Side-chain replacements in a minibinder against a Streptomyces receiver domain

A tryptophan sits beside a histidine on one helix of the target, the Cyclic-phosphate processing Receiver domain-containing protein from Streptomyces. Another helix adds a phenylalanine and glutamates to the site, which a 64-residue minibinder faces with its second and third helices. All structures and outcomes here are computed predictions, untested by experiment.

Target: MQQLIPGPAPVILAIDDLRALPRATRLARTSRDGVQLLQEHRDVFIDELWLDHDLGGDDSIMPVVTLLEEAAFHGRPFHIGTVYVHSANPVGAETVVRSLSHWKYHVRRTAAQ

Starting binder: GLAEQLRAKMARVNEMGSIKGLYKVYQDTMNKHGHLLSEETRDQLADEFFDLRVELFKRRERAQ

Predicted starting complex, target first:
Amino acid sequence: MQQLIPGPAPVILAIDDLRALPRATRLARTSRDGVQLLQEHRDVFIDELWLDHDLGGDDSIMPVVTLLEEAAFHGRPFHIGTVYVHSANPVGAETVVRSLSHWKYHVRRTAAQ
Amino acid sequence: GLAEQLRAKMARVNEMGSIKGLYKVYQDTMNKHGHLLSEETRDQLADEFFDLRVELFKRRERAQ
């Protein structure tokens, strides 16, 4: 049986303290690890980036959002197909969507499940 | 009123140069009290918050 070479697998990153995301190539559970994860992918096309706003305790996604915003501010945005925001925190989710959309990232808000 | 209180808090934190603090003040106020504001006022505050974040990025760039 001859096996065809599959097309490149999507790079799907998730930053979420609790939720399992089976499609994710990599998963970070804290904002600190999320920042490091994004930096590791600085020169890689990220097909999907999944963000939850609340990451447990006092931790939130905002250091990751700040990283993305500052990169775009300096003229070198991260290369991301779509950012998905799936937070149960409606104000947090809206803030992330508005901020990243301003910097021209393609952002979608999804249900928190 | 509530909108002016948030604006004052954001202005104070912005003078301190704290990107994390600016987000925290905005998020805490909007989570706790945002339902008391009209949609138009919430949109205006969101725009003002964003403008202040851009200002802080510019200040960080100049300080480097």

Each mutant is made from, and compared with, the incumbent, the best design so far.

1. The binder changes V to F at position 25, a helix 2 site with no steady target contact. Predicted binding is about the same, so valine stays. Phenylalanine also finds no lasting partner, which probably explains the indifference, although some contacts shift elsewhere.

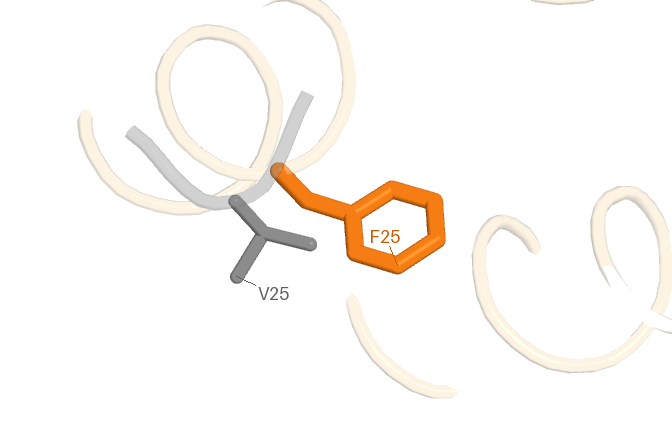
V to F at position 25, with the old side chain gray and the new one orange; target residues, blue in close-ups, are too distant to appear. Throughout, dashed lines are the polar contacts of just the one model drawn; the discussion ignores those that don't recur across predictions.

2. R to Y at position 53, in helix 3, replaces an arginine that hydrogen-bonds to target T66 and forms a salt bridge with E69. The mutant is predicted to bind far worse, and arginine stays. No reliable bound arrangement emerges, plausibly because a bulky neutral ring cannot pair with the glutamate's charge.

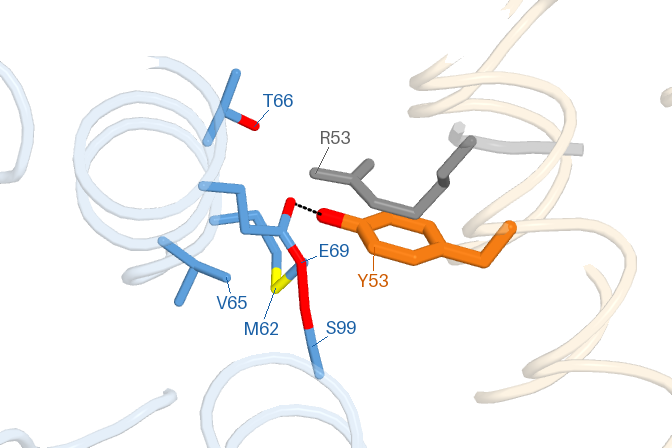
R to Y at position 53, with target M62, V65, T66, E69 and S99.

3. F to K at position 57 alters a helix 3 residue nestled among target T66, E69, E70, F73 and W103. Modelled binding is far worse, and the replacement is dropped. The binder cannot be placed with confidence; nearby glutamates apparently do not compensate for the lost aromatic packing.

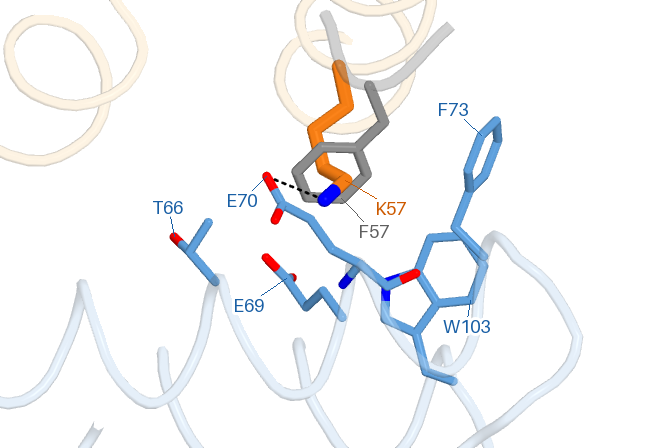
F to K at position 57, with target T66, E69, E70, F73 and W103.

4. D to H at position 47, in helix 3, replaces a salt-bridge partner of target R98. The mutant is predicted to bind about as well, leaving the incumbent in place. Histidine makes no persistent contact, suggesting that this bridge contributes little.

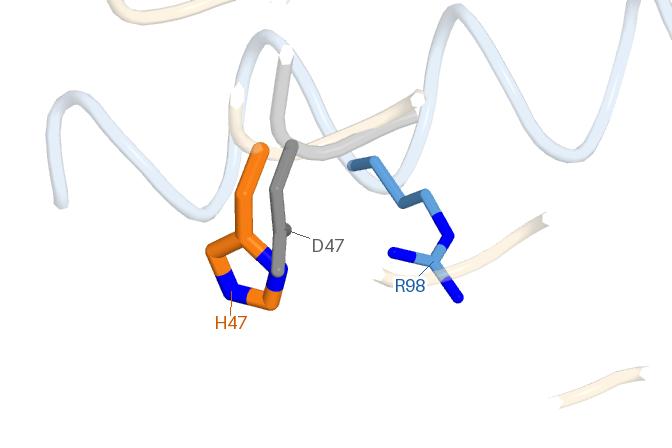
D to H at position 47, with target R98.

5. D to W at position 47 exchanges the same partner of target R98 for a large aromatic residue. Predicted binding hardly moves, and aspartate stays. Tryptophan only grazes target H102, so its bulk probably buries little surface.

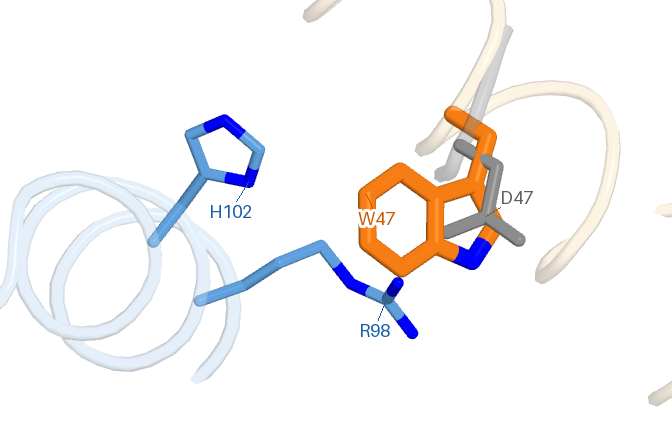
D to W at position 47, with target R98 and H102.

6. Y to S at position 23 shortens a helix 2 residue that hydrogen-bonds to target H53 and rests against H53, M62 and T95. Computed binding is similar, and the incumbent stands. Serine just brushes target M62, while binder F50 trades contact with target W103 for R98. The tyrosine ring appears dispensable despite its contacts.

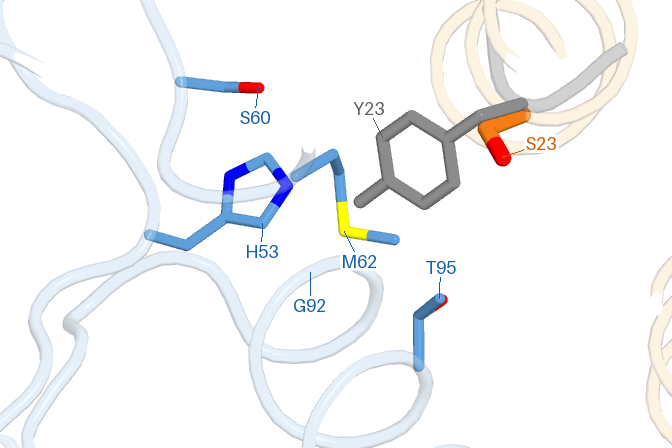
Y to S at position 23, with target H53, M62 and T95.

7. F to E at position 50 puts an acid where a helix 3 ring lies against target H102 and W103. The mutant is predicted to bind worse and is set aside. Its placement is uncertain, likely because a carboxylate substitutes poorly for a ring on this aromatic patch.

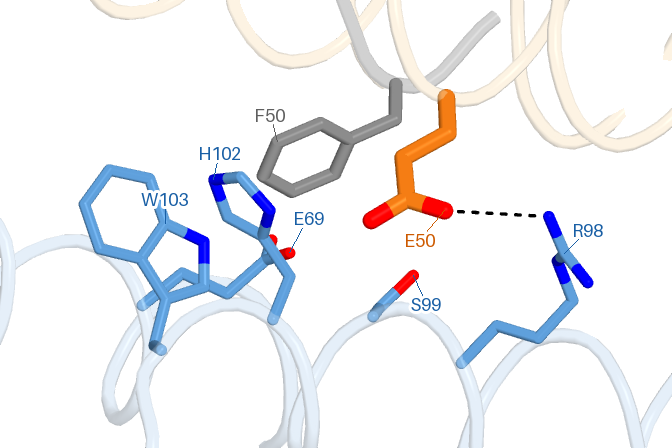
F to E at position 50, with target E69, R98, S99, H102 and W103.

8. F to N at position 57 swaps the ring touching target T66, E69, E70, F73 and W103 for a small amide. The prediction is for far worse binding, so phenylalanine remains. No dependable complex results. With charged and neutral polar residues both faring badly, the position seems to need a large nonpolar surface.

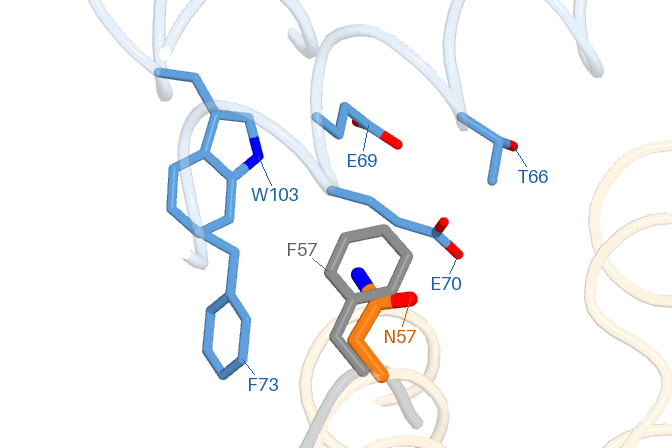
F to N at position 57, with target T66, E69, E70, F73 and W103.

9. R to K at position 53 changes the basic residue bonded to target T66 and E69. This mutant is predicted to bind far better and becomes the incumbent. Lysine keeps the E69 salt bridge and hydrogen-bonds to target S99 in place of T66. Its compact charged tip may fit between the target helices more easily than arginine's broad one.

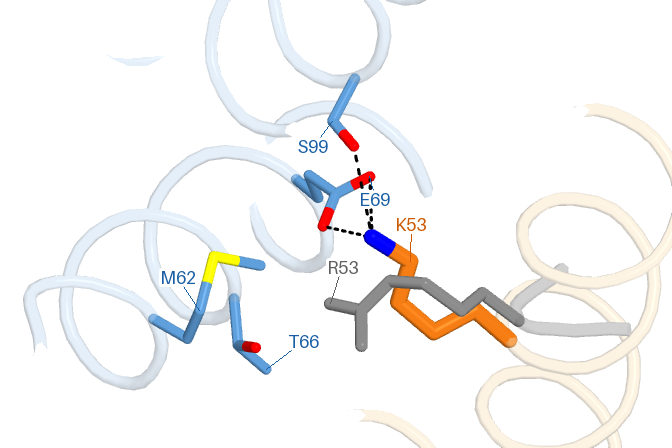
R to K at position 53, with target M62, T66, E69 and S99.

10. Q to I at position 27, in helix 2, replaces a glutamine that touches target V91 and hydrogen-bonds to T95. Predicted binding is better, and isoleucine is carried forward. It lies against both residues, whose methyl groups probably suit a nonpolar neighbor. A close approach between binder D43 and target E94, both negative, also disappears and may account for part of the gain.

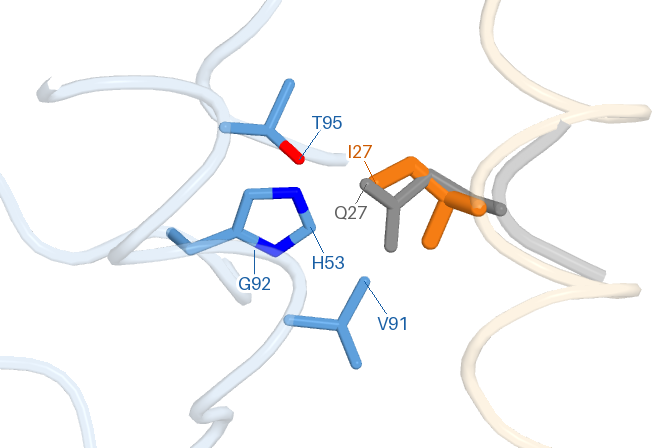
Q to I at position 27, with target H53, V91, G92 and T95.

11. Y to I at position 23 replaces a tyrosine that now hydrogen-bonds to target H53 and leans on H53 and M62. The mutant is predicted to bind comparably and is not kept. Isoleucine touches target M62, while binder I27 loses contact with target V91. Again, the ring and its hydrogen bond seem unnecessary.

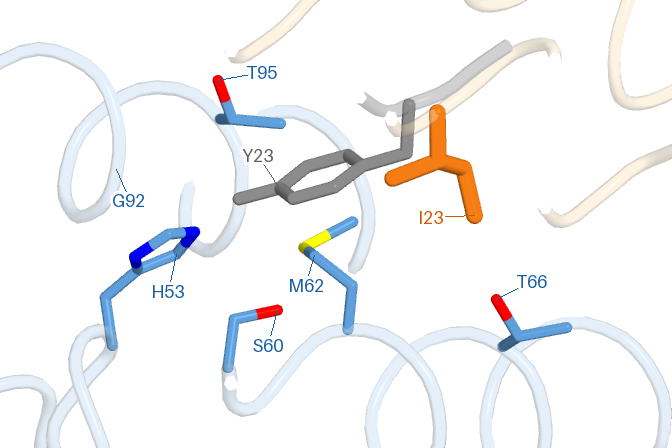
Y to I at position 23, with target H53, M62, T66 and T95.

12. F to R at position 49 changes a helix 3 residue that now only skims target T95. The mutant, predicted to bind better, takes over as incumbent. Arginine hydrogen-bonds to target S99, and binder K53 moves its hydrogen bond from S99 to target T66. This polar network may outweigh some lost helix 2 packing and the return of binder D43 toward target E94.

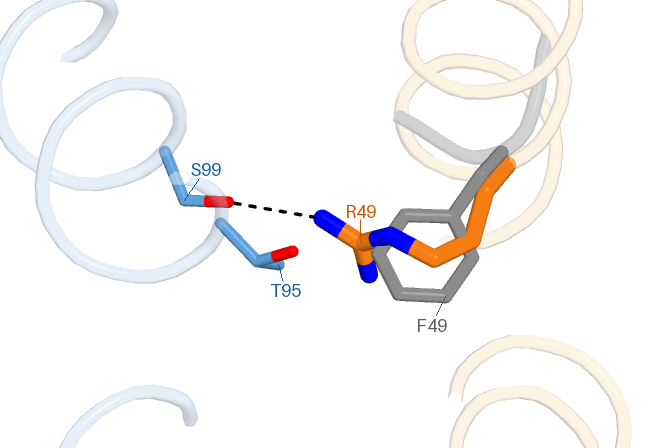
F to R at position 49, with target T95 and S99.

13. I to L at position 27 reshapes a side chain resting on target V91. Modelled binding is essentially unchanged, so isoleucine stays. Leucine keeps that contact and binder M30 joins it, suggesting that nonpolar character matters more here than branching.

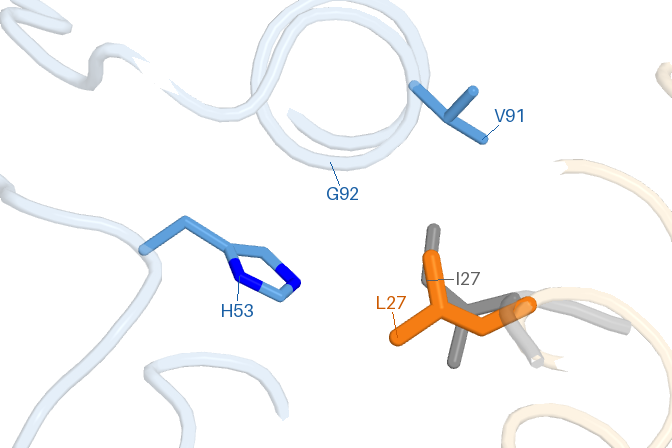
I to L at position 27, with target H53, V91 and G92.

14. Y to D at position 23 replaces the tyrosine hydrogen-bonded to target H53 and touching H53, M62 and T95. The mutant is predicted to bind better, and aspartate is retained. It contacts target M62, while binder I27 now reaches target H53, M62 and T95. Removing the ring may make room for I27. Size alone is an incomplete explanation, since serine and isoleucine bring no gain in earlier incumbents; charge or the changed neighbors may matter.

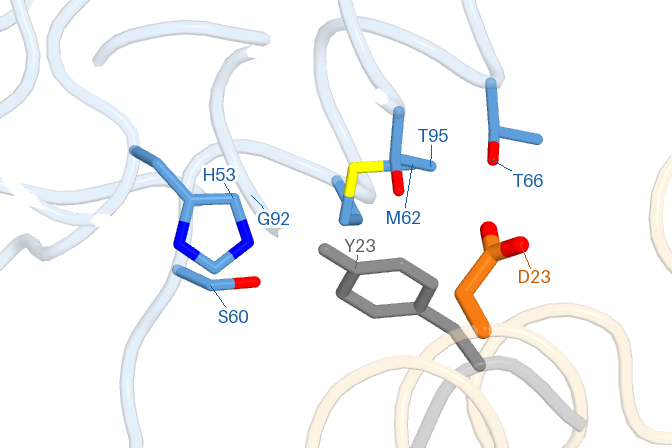
Y to D at position 23, with target H53, M62, T66 and T95.

15. K to Y at position 53 replaces a lysine that lies along target T66 and E69, hydrogen-bonding to the first and forming a salt bridge with the second. Predicted binding is far worse, and lysine stays. Tyrosine touches both but makes neither bond, and binder I19 and I27 lose contacts. Packing alone apparently cannot replace the polar interactions.

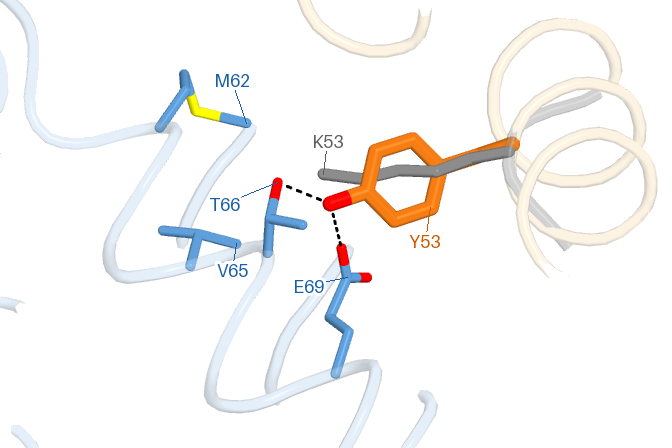
K to Y at position 53, with target M62, V65, T66 and E69.

16. K to R at position 53 returns the partner of target T66 and E69 to its starting identity. The mutant is predicted to bind far worse, so the incumbent holds. Arginine keeps the hydrogen bond and salt bridge but lacks lysine's close packing, and binder V54 loses contact with target W103. Shape therefore seems to matter alongside charge.

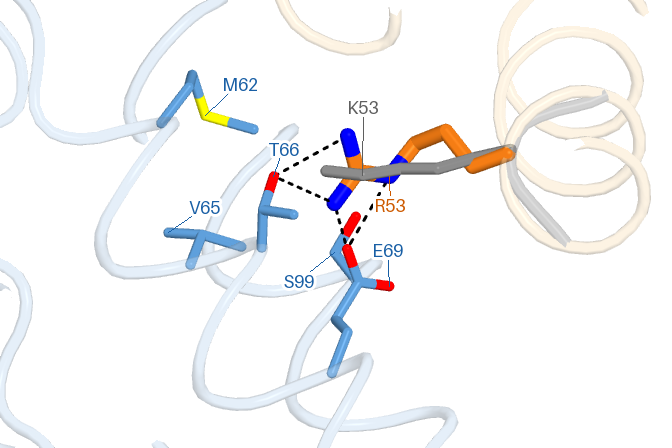
K to R at position 53, with target M62, V65, T66, E69 and S99.

The best design overall is mutant 14, carrying D23, I27, R49 and K53. It is predicted to bind far better than the start, with a confidently modelled interface.

Final binder: GLAEQLRAKMARVNEMGSIKGLDKVYIDTMNKHGHLLSEETRDQLADERFDLKVELFKRRERAQ

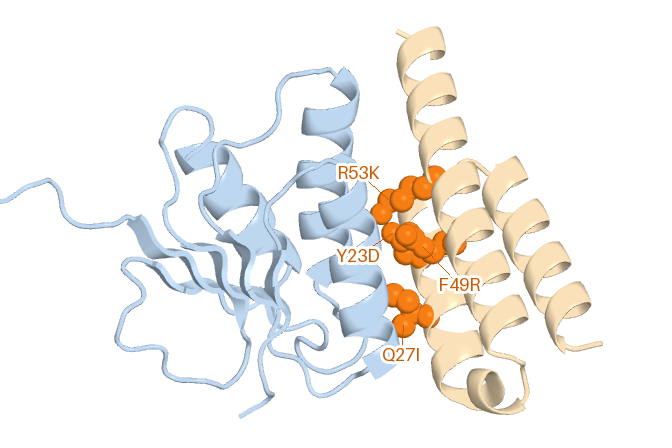
The final complex, with the target pale blue, the binder pale orange and side chains that differ from the start as orange spheres.

The predictions favor an interface anchored by binder helix 3. Position 53 calls for lysine against target T66 and E69, position 57 for phenylalanine beside target F73 and W103, and position 50 for phenylalanine on target H102 and W103. Arginine is favored at position 49, where it reaches target S99. On helix 2, they favor isoleucine or leucine at position 27 against target V91, and aspartate at position 23 beside target M62. Positions 25 and 47 appear indifferent to the replacements tried. The choices to avoid, by these predictions, are polar or charged residues in place of the rings at 50 and 57, and tyrosine or arginine at 53.